Single and Paired Swaps in a Helical Minibinder Against an Acyltransferase

The target is an acyltransferase from Pseudomonadota, and the binder is a minibinder of 81 residues.

Target sequence: MSDPGGPVLGQTDALLDIDGSALLGEISLALARQCRRHLDIVSRHLDPAVYDNDDFAEAVKRIALGNRHARIRLFIVDPRPLVSRGHRLLDLAERLSSFVQVRVAAPLQKEFNEAILLADRKGYAHRRFADRFEGTANFNDPRLAAALADRIDELWERGLPDPNFRRLHL
Starting binder sequence: DDDDDEGLTPAQKRRRALRRFLRDLAIVLSIYAENLAERARRAGEEDEEELEEEEEEDEENFRFNTTYLYSEYLHELRKNQ

In silico complex, binder last:
């Protein structure tokens, strides 16, 4: 049974403080499960402790397979650790390439050190320091979500498509 | 070059491709069924025109995604021959 008292994407405007990878994972999963069309993830290495698990990958896959117009963007600042390790979201990008796109930081972007998950341009989880599991989230903050969307779009437009992830089948 | 397929026979590769396709197809079917049940629960409580538009959208998504998955499955089979 769903928790009717939990935050609802696009409805619940409440700032949530995140402290720890477990809470970040719970919030990120809830955002992804309620996301219907657009999911953006900006991360240095795709935060394996948060995103590299079956529940999260299933939530993302259901976005893609539930809507023919779905768009999922994975922006990775430094993909090098992922080449040898692999990551379930990169596996999805390979198999569902019409829905899941990957770009990597261009040289001028390599110092970007924040992490952002943005769901349907309405809700987010945002960390100011990518190597810490501290941050904030809100399931409905259209103003901040729009600002985050603009920052993500700018990163994305200047980012580099990386065909190695598609061929390496990470 | 089959780095991610190292050690797999052609038959094993075909079985893996089929298993992946069937798993993803089951997800598409479950989403369609969930949406159908949701609309049935809302019947009579919502604008009928809106519910019909949702049904048409779900049918288009179902058609597109099943065709897409089958196409990807056939591509995987040709790649692994």
């Amino acid at each position: 049974m769903s928790d009717p008292g939990g935050p609802v994407l696009g409805q619940t405007d409440a700032l949530l403080d995140i402290d720890g990878s477990a809470l970040l994972g719970e919030i990120s999963l809830a955002l992804a499960r309620q996301c219907r069309r657009h999911l953006d993830i900006v991360s240095r290495h795709l935060d394996p402790a948060v995103y590299d698990n079956d529940d999260f990958a299933e939530a993302v896959k259901r976005i893609a397979l539930g809507n023919r117009h779905a768009r999922i963007r994975l922006f990775i600042v430094d993909p090098r650790p992922l080449v040898s390790r692999g990551h379930r979201l990169l596996d999805l990008a390979e198999r569902l390439s019409s829905f899941v796109q990957v770009r990597v930081a261009a040289p001028l972007q390599k110092e970007f050190n924040e992490a952002i998950l943005l769901a349907d341009r309405k809700g987010y989880a945002h960390r100011r320091f990518a190597d810490r599991f501290e941050g904030t989230a809100n399931f409905n903050d259209p103003r901040l979500a729009a600002a985050l969307a603009d920052r993500i779009d700018e990163l994305w437009e200047r980012g580099l498509p990386d065909p190695n992830f598609r061929r390496l089948h990470l | 070059d089959d780095d991610d397929d190292e050690g797999l026979t052609p038959a094993q590769k075909r079985r893996r491709a089929l298993r992946r396709f069937l798993r993803d197809l089951a997800i598409v079917l479950s989403i369609y069924a969930e949406n159908l049940a949701e609309r049935a629960r809302r019947a009579g409580e919502e604008d009928e025109e809106e519910l019909e538009e949702e049904e048409e959208e779900d049918e288009e998504n179902f058609r597109f995604n099943t065709t897409y998955l089958y196409s990807e499955y056939l591509h995987e089979l040709r790649k692994n021959q």

Every structure and every effect on binding described below was computed, not measured in an experiment.

The first mutant was Ile27Met/Thr67Lys. Ile27, on the binder's first helix, lay against the target's Lys61, Arg62 and Leu65, while Thr67, on the second helix, had no steady contact with the target. The Ile27Met/Thr67Lys form of the binder was predicted to grip the target more tightly than the starting design. Met27 kept the old contacts and also reached the target's Glu58; Lys67 still touched nothing steadily. Elsewhere, the binder's Asp24 gained a salt bridge with the target's Arg95, and its Ser30 lost a hydrogen bond to Arg62. Met's longer, more flexible side chain may have helped, but the two swaps were not separated. Both were carried forward in the current lead.

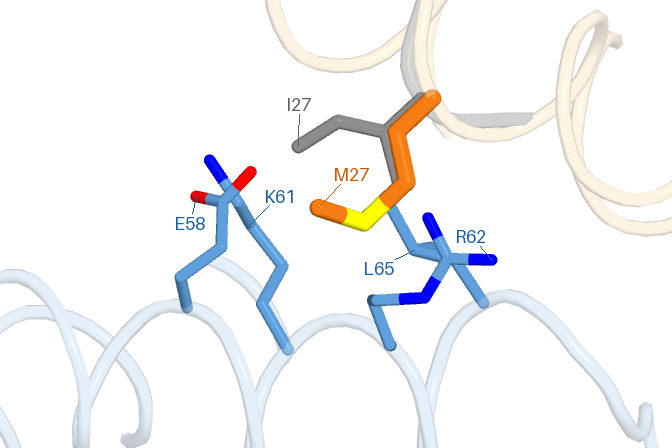
Ile27Met, with the old side chain in gray, the new one in orange and the target's Glu58, Lys61, Arg62 and Leu65 in blue. Throughout, dashed lines are the polar contacts of just the one model drawn; only those that persist from model to model count as bonds in the text.

The next mutant was Glu72Asn. Glu72, on the second helix, made only marginal contact with the target's Arg95. The swap was predicted to strengthen binding to the target. Asn72 formed a hydrogen bond to the backbone of Arg95, and the binder's Asp24 and Asn65 picked up contacts with the target's Leu65 and Phe99, respectively. The new hydrogen bond is one possible reason for the gain, though the contacts do not settle the matter. Asn72 joined the current lead.

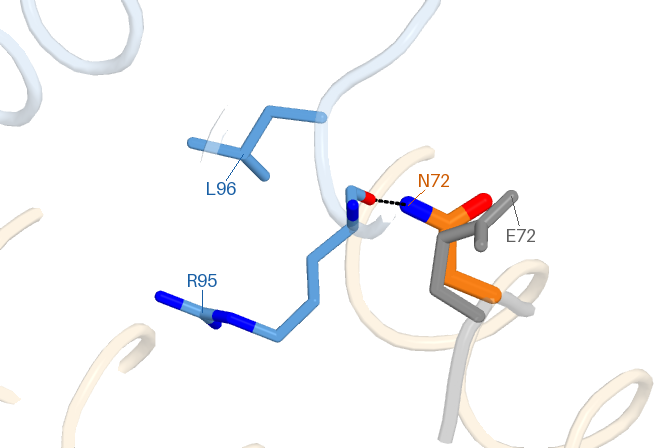
Glu72Asn beside the target's Arg95 and Leu96.

Arg20Tyr/Leu69Ile came next. Arg20, on the first helix, lay against the target's Arg95 despite their matching positive charges; Leu69, on the second helix, touched the target's Leu65. Relative to the current lead, the mutant probably bound the same, according to the prediction. Tyr20 still rested on Arg95 and Ile69 still met Leu65, although the binder's Asn65 lost its contact with Phe99. The likely reason is that both replacements kept the main contacts of the originals. The lead retained Arg20 and Leu69.

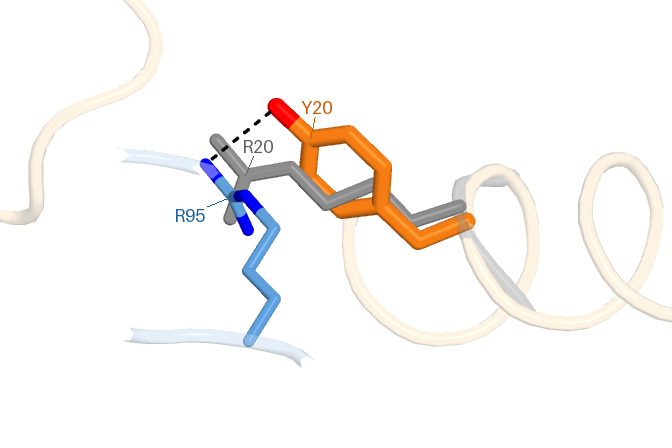
Arg20Tyr beside the target's Arg95.

Arg20Trp then tested a larger aromatic side chain alone at the same position, where Arg20 again lay against the target's Arg95. Against the target, the Arg20Trp form was predicted to perform on a par with the current lead. Trp20 kept the contact with Arg95 and removed the pairing of like charges. Since that brought no predicted gain, the repulsion was probably costing little. Arg20 stayed.

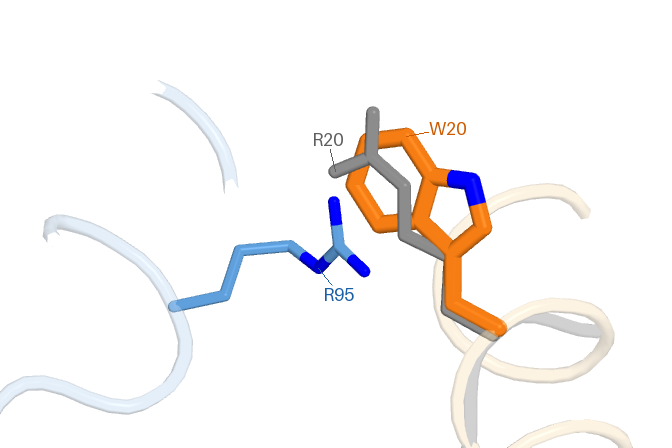
Arg20Trp beside the target's Arg95.

Met27Tyr/Leu69Ile returned to two contact positions. Met27 touched the target's Glu58, Lys61, Arg62 and Leu65, and Leu69 touched Leu65. What the pair did to binding, by prediction, was weaken it severely. The model could not place the mutant reliably, so its new contacts cannot be described. Leu69Ile had been tolerated beside Arg20Tyr, which casts more suspicion on Tyr27, perhaps because a rigid aromatic ring suits this spot less well than flexible Met. That remains an inference, since Met27Tyr was not tried alone. Neither swap was kept.

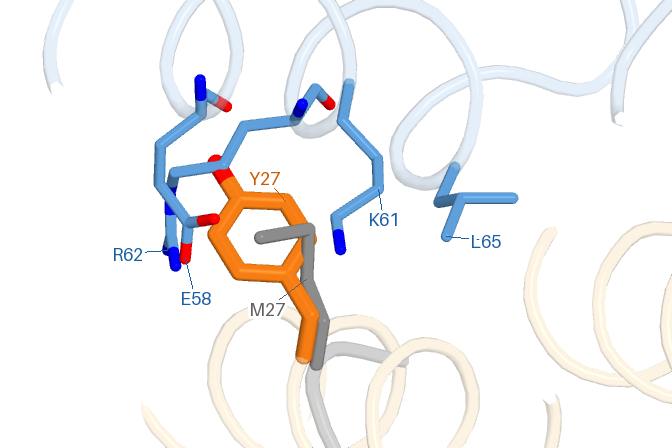
Met27Tyr laid onto the earlier design's pose, near the target's Glu58, Lys61, Arg62 and Leu65.

The Phe64Ile mutant changed an aromatic residue on the second helix that lay against the target's Arg68 and Phe99. This form of the binder was predicted to grip the target less tightly than the current lead. Ile64 still touched Arg68 but lost Phe99, and the binder's Asp24 lost its contact with Leu65. Ile is smaller and has no aromatic ring, which probably explains the missing contact with Phe99. Phe64 was retained.

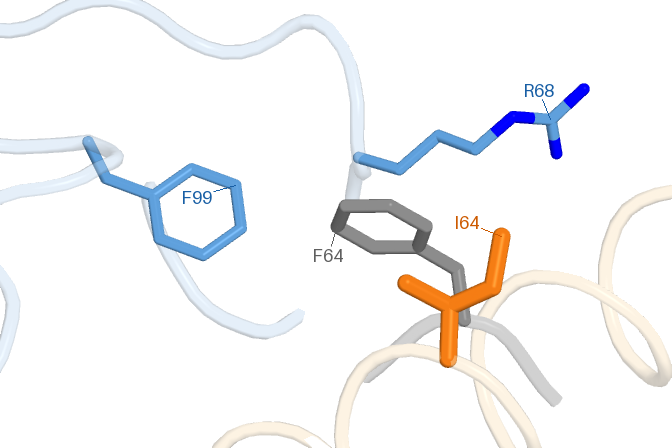
Phe64Ile beside the target's Arg68 and Phe99.

Asn61Met altered a polar residue on the second helix. The binder's Asn61 formed hydrogen bonds to the backbone of the target's Gly66 and Arg68 and to the Arg68 side chain, and it also touched Asn67. The swap was predicted to weaken binding to the target. Met61 lay against Gly66, Asn67 and Arg68 but made none of those hydrogen bonds, and the binder's Glu57 lost its salt bridge with Arg68. The likely reason is that a nonpolar side chain could not replace Asn's polar contacts. Asn61 remained in the lead.

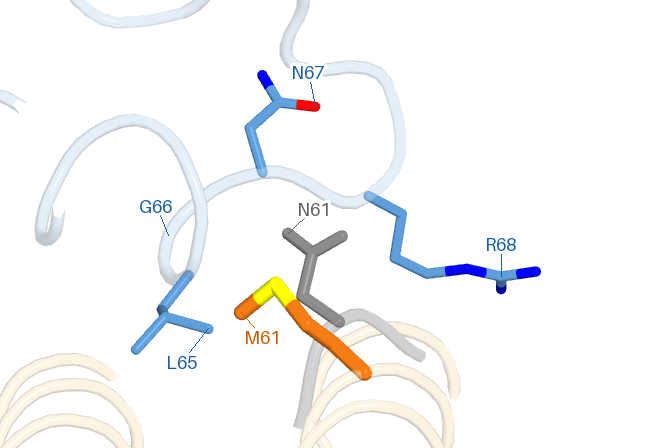
Asn61Met beside the target's Leu65, Gly66, Asn67 and Arg68.

Ile31Asn placed a polar side chain on the first helix, where Ile31 had touched the target's Arg62, Leu65 and Gly66. Relative to the current lead, the mutant probably bound far worse, according to the prediction. Asn31 gained a hydrogen bond to Arg62 but gave up the contacts with Leu65 and Gly66. The binder's Asn61 also lost its hydrogen bond to the backbone of Gly66. One new polar contact probably could not repay the loss of a nonpolar side chain beside Leu65. Ile31 was kept.

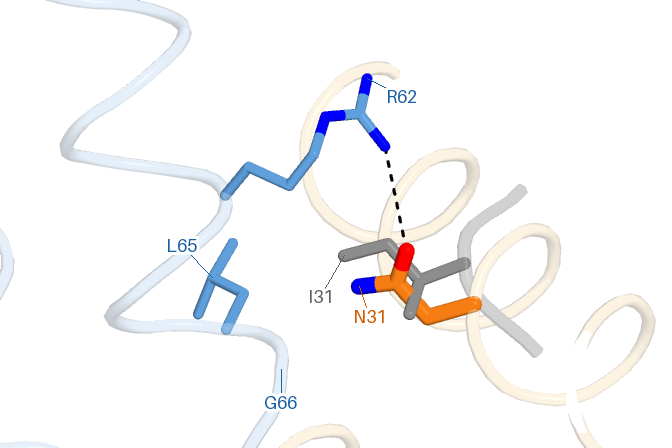
Ile31Asn beside the target's Arg62, Leu65 and Gly66.

In Asn65Ala, the swap fell on the second helix. The binder's Asn65 formed a hydrogen bond to the backbone of the target's Leu65 and touched both Leu65 and Phe99. Against the target, the Asn65Ala form was predicted to perform better than the current lead. Ala65 only grazed Leu65, so the listed contacts do not explain the gain. One possibility is that a small nonpolar side chain avoided the cost of burying Asn's polar group. Ala65 was carried forward.

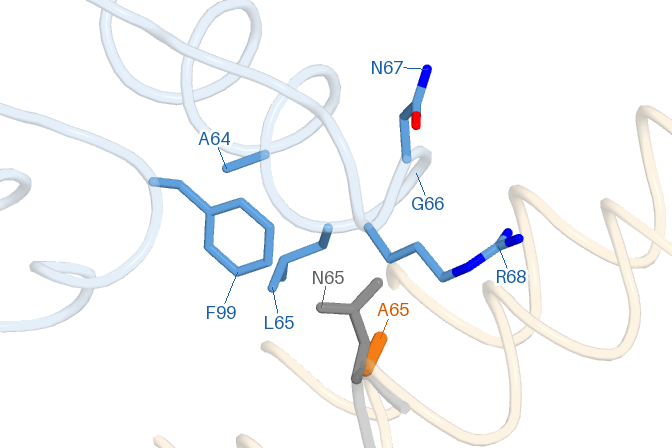
Asn65Ala beside the target's Ala64, Leu65, Gly66, Asn67, Arg68 and Phe99.

Glu34Arg/Phe64Tyr joined swaps on the two helices. Glu34, on the first, formed a salt bridge with the target's Arg62; Phe64, on the second, lay against Arg68 and Phe99. What the pair did to binding, by prediction, was leave it about as it was. Arg34 now sat near Arg62 with the same charge, while Tyr64 kept both of Phe64's contacts. Tyr's aromatic ring probably let it stand in for Phe, but a small cost at one position could have been hidden by a gain at the other. The lead kept Glu34 and Phe64.

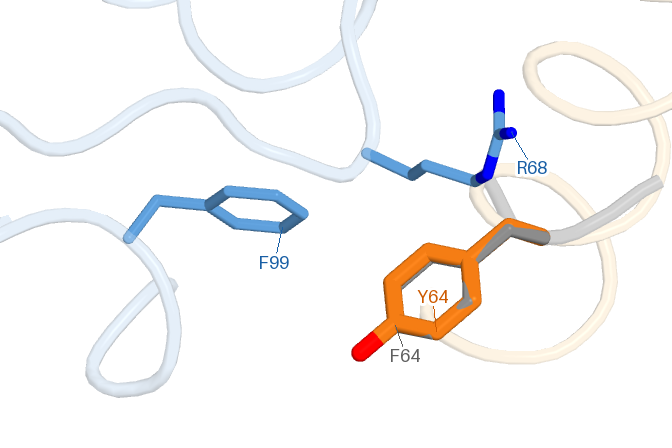
Phe64Tyr beside the target's Arg68 and Phe99.

Glu57Gln removed a negative charge from the second helix, where Glu57 had formed a salt bridge with the target's Arg68. This form of the binder was predicted to grip the target about as tightly as the current lead. Gln57 formed a hydrogen bond to Arg68 instead. Gln is close to Glu in size and still polar, which probably let it replace the charged contact without a clear loss. Glu57 stayed in the lead.

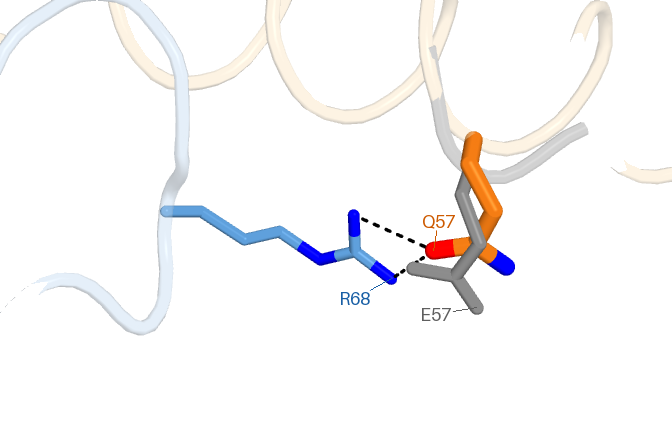
Glu57Gln beside the target's Arg68.

Asn72Gly revisited the position near the end of the second helix's contacts, where Asn72 formed a hydrogen bond to the backbone of the target's Arg95. The swap was predicted to leave binding to the target essentially unchanged. Gly72, which has no side chain beyond a hydrogen, made no steady contact. The lost hydrogen bond was therefore probably worth little, and the earlier gain from Glu72Asn may not have depended on it. Asn72 remained.

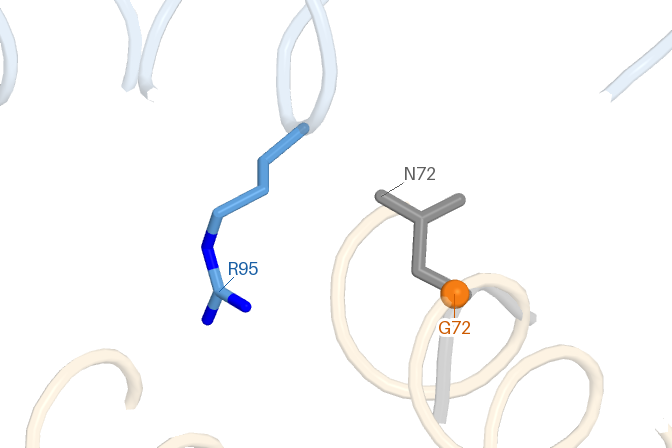
Asn72Gly beside the target's Arg95.

Leu69Lys put a positive charge on the second helix, where Leu69 touched the target's Leu65. Relative to the current lead, the mutant probably bound far worse, according to the prediction. Lys69 still touched Leu65, but the whole binder shifted on the target, and the binder's Asn72 lost its hydrogen bond to the backbone of Arg95. A charged side chain was probably a poor match for nonpolar Leu65. Leu69 was retained.

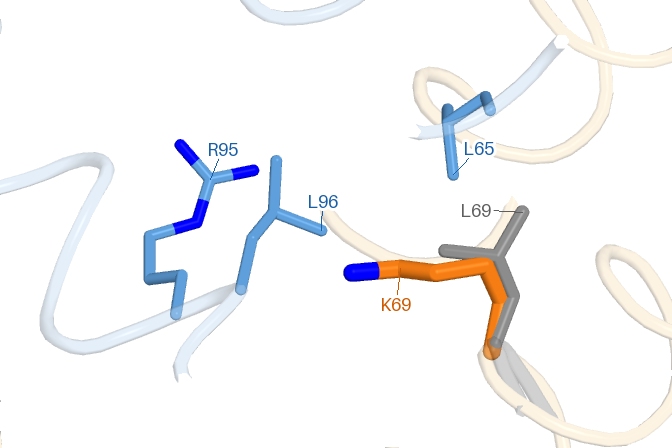
Leu69Lys beside the target's Leu65, Arg95 and Leu96.

Glu60Gln, also on the second helix, changed a residue that lay against the target's Arg68. Against the target, the Glu60Gln form was predicted to perform on a par with the current lead. Gln60 kept the contact and added a hydrogen bond to Arg68, while the binder's Arg20 lost its contact with Arg95. As a polar side chain of similar size, Gln probably served about as well as Glu here. The lead kept Glu60.

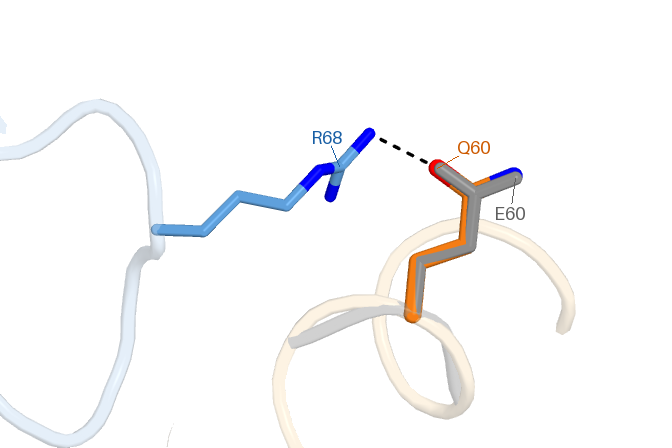
Glu60Gln beside the target's Arg68.

Ile31Val/Asn61Glu changed one residue on each helix. Ile31 touched the target's Arg62, Leu65 and Gly66; the binder's Asn61 formed hydrogen bonds to the backbone of Gly66 and Arg68 and to the Arg68 side chain. What the pair did to binding, by prediction, was weaken it greatly. Val31 touched only Arg62. Glu61 formed a salt bridge with Arg68 but lost Gly66, and the binder's Glu57 lost its own salt bridge with Arg68. Smaller Val probably gave up useful nonpolar contact, though the pair does not show how much each swap cost. Both originals stayed.

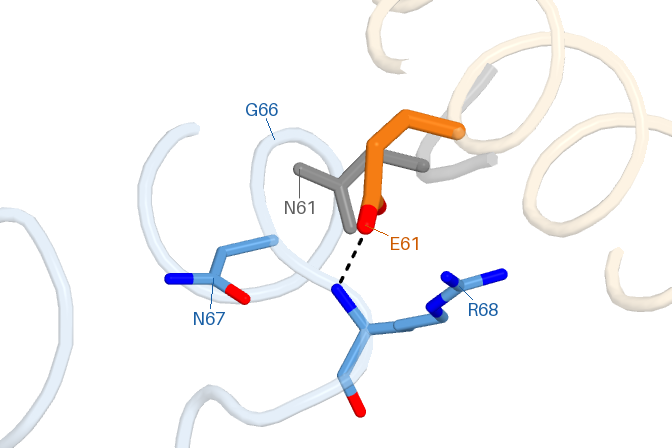
Asn61Glu beside the target's Gly66, Asn67 and Arg68.

Arg20Tyr/Glu34Tyr changed two positions on the first helix. Arg20 lay against the target's Arg95, and Glu34 formed a salt bridge with Arg62. This form of the binder was predicted to grip the target about as tightly as the current lead. Tyr20 kept its contact with Arg95, but Tyr34 touched nothing steadily, and the binder's Ser30 lost its hydrogen bond to Arg62. The salt bridge from Glu34 probably contributed little, unless Tyr20 made up for its loss. Arg20 and Glu34 remained.

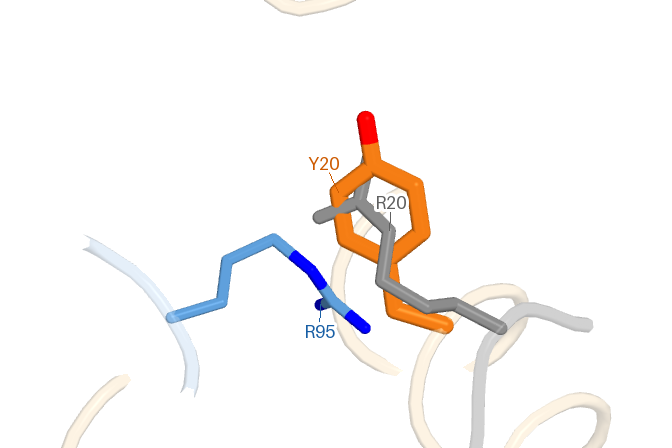
Arg20Tyr, from the double mutant, beside the target's Arg95.

Met27Lys/Ile31Trp changed two neighboring contacts on the first helix. In the lead, Met27 touched the target's Lys61 and Arg62, and Ile31 touched Arg62, Leu65 and Gly66. The pair was predicted to weaken binding to the target severely. No reliable placement emerged for the mutant, so its contacts are unknown. Lys27 would bring a positive charge toward Lys61 and Arg62, and Trp31 is much bulkier than Ile; either could have done the harm. Neither swap was adopted.

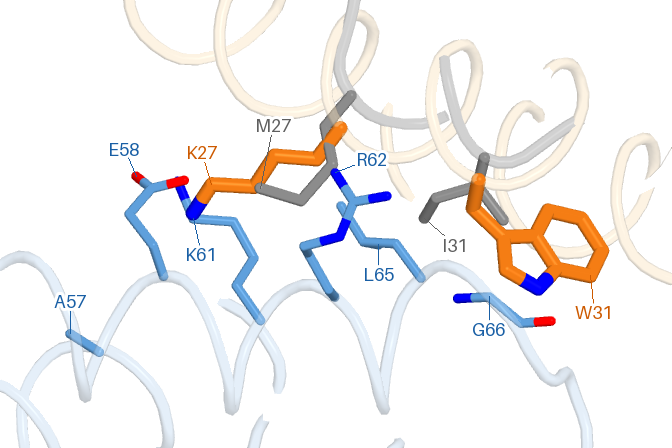
Met27Lys and Ile31Trp laid onto the earlier design's pose, near the target's Ala57, Glu58, Lys61, Arg62, Leu65 and Gly66.

Asp3Lys/Arg20His paired a loop residue that had no steady contact with the target and the first-helix Arg20, which lay against the target's Arg95. Relative to the current lead, the mutant probably bound about the same, according to the prediction. Lys3 still made no steady contact, and His20 kept the one with Arg95. Contact with Arg95 probably does not demand one particular side chain at position 20. Asp3 and Arg20 stayed.

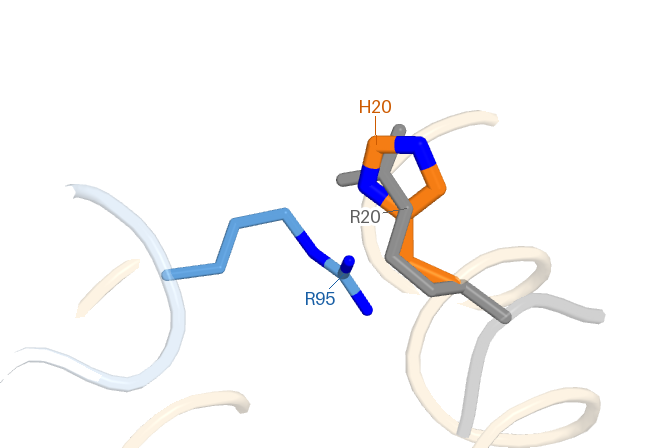
Arg20His beside the target's Arg95.

The overall best design was therefore the lead carrying Ile27Met, Thr67Lys, Glu72Asn and Asn65Ala, predicted to bind far better than the starting binder.

Final binder sequence: DDDDDEGLTPAQKRRRALRRFLRDLAMVLSIYAENLAERARRAGEEDEEELEEEEEEDEENFRFATKYLYSNYLHELRKNQ

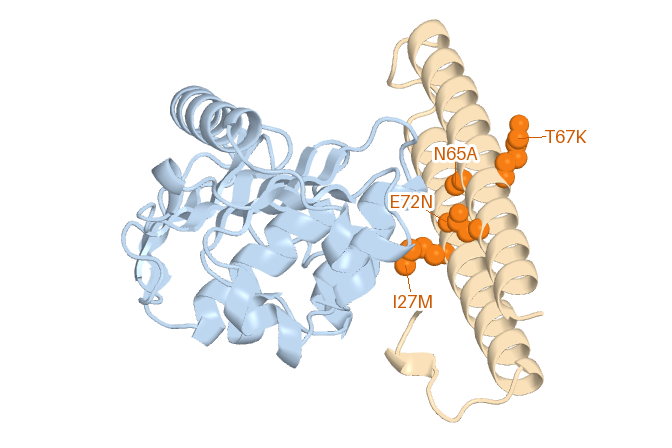
The whole complex, with the target in pale blue, the binder in pale orange and the side chains that differ from the start as orange spheres.

The predictions favor a binder that sets nonpolar side chains against the target's Leu65 and Phe99 and polar ones around Arg68. At position 31, Ile was the best residue tried: Asn alone was costly, and the pairs containing Val or Trp also did badly. Position 69 favored Leu; Ile was tolerated in one pair, but Lys was very costly. Position 64 favored an aromatic side chain, with Phe better than Ile and Tyr acceptable in a pair. Position 27 seemed to suit flexible, uncharged Met, although Tyr and Lys were tested there only in pairs.

Asn61 deserves protection, since Met could not replace its hydrogen bonds, and Glu fared badly in a pair. At position 65, small Ala was favored over Asn even though it made fewer contacts. Position 72 favored Asn over Glu, yet Gly did about as well as Asn. Gln could replace Glu at 57 or 60, and position 20 accepted several side chains that kept contact with Arg95. Position 34 also looked permissive, though only in pairs. The main things to avoid are a polar side chain at 31, a positive charge at 69 and the loss of the aromatic ring at 64. A contact count alone is a poor guide, because some hydrogen bonds and salt bridges were lost here with no clear predicted cost.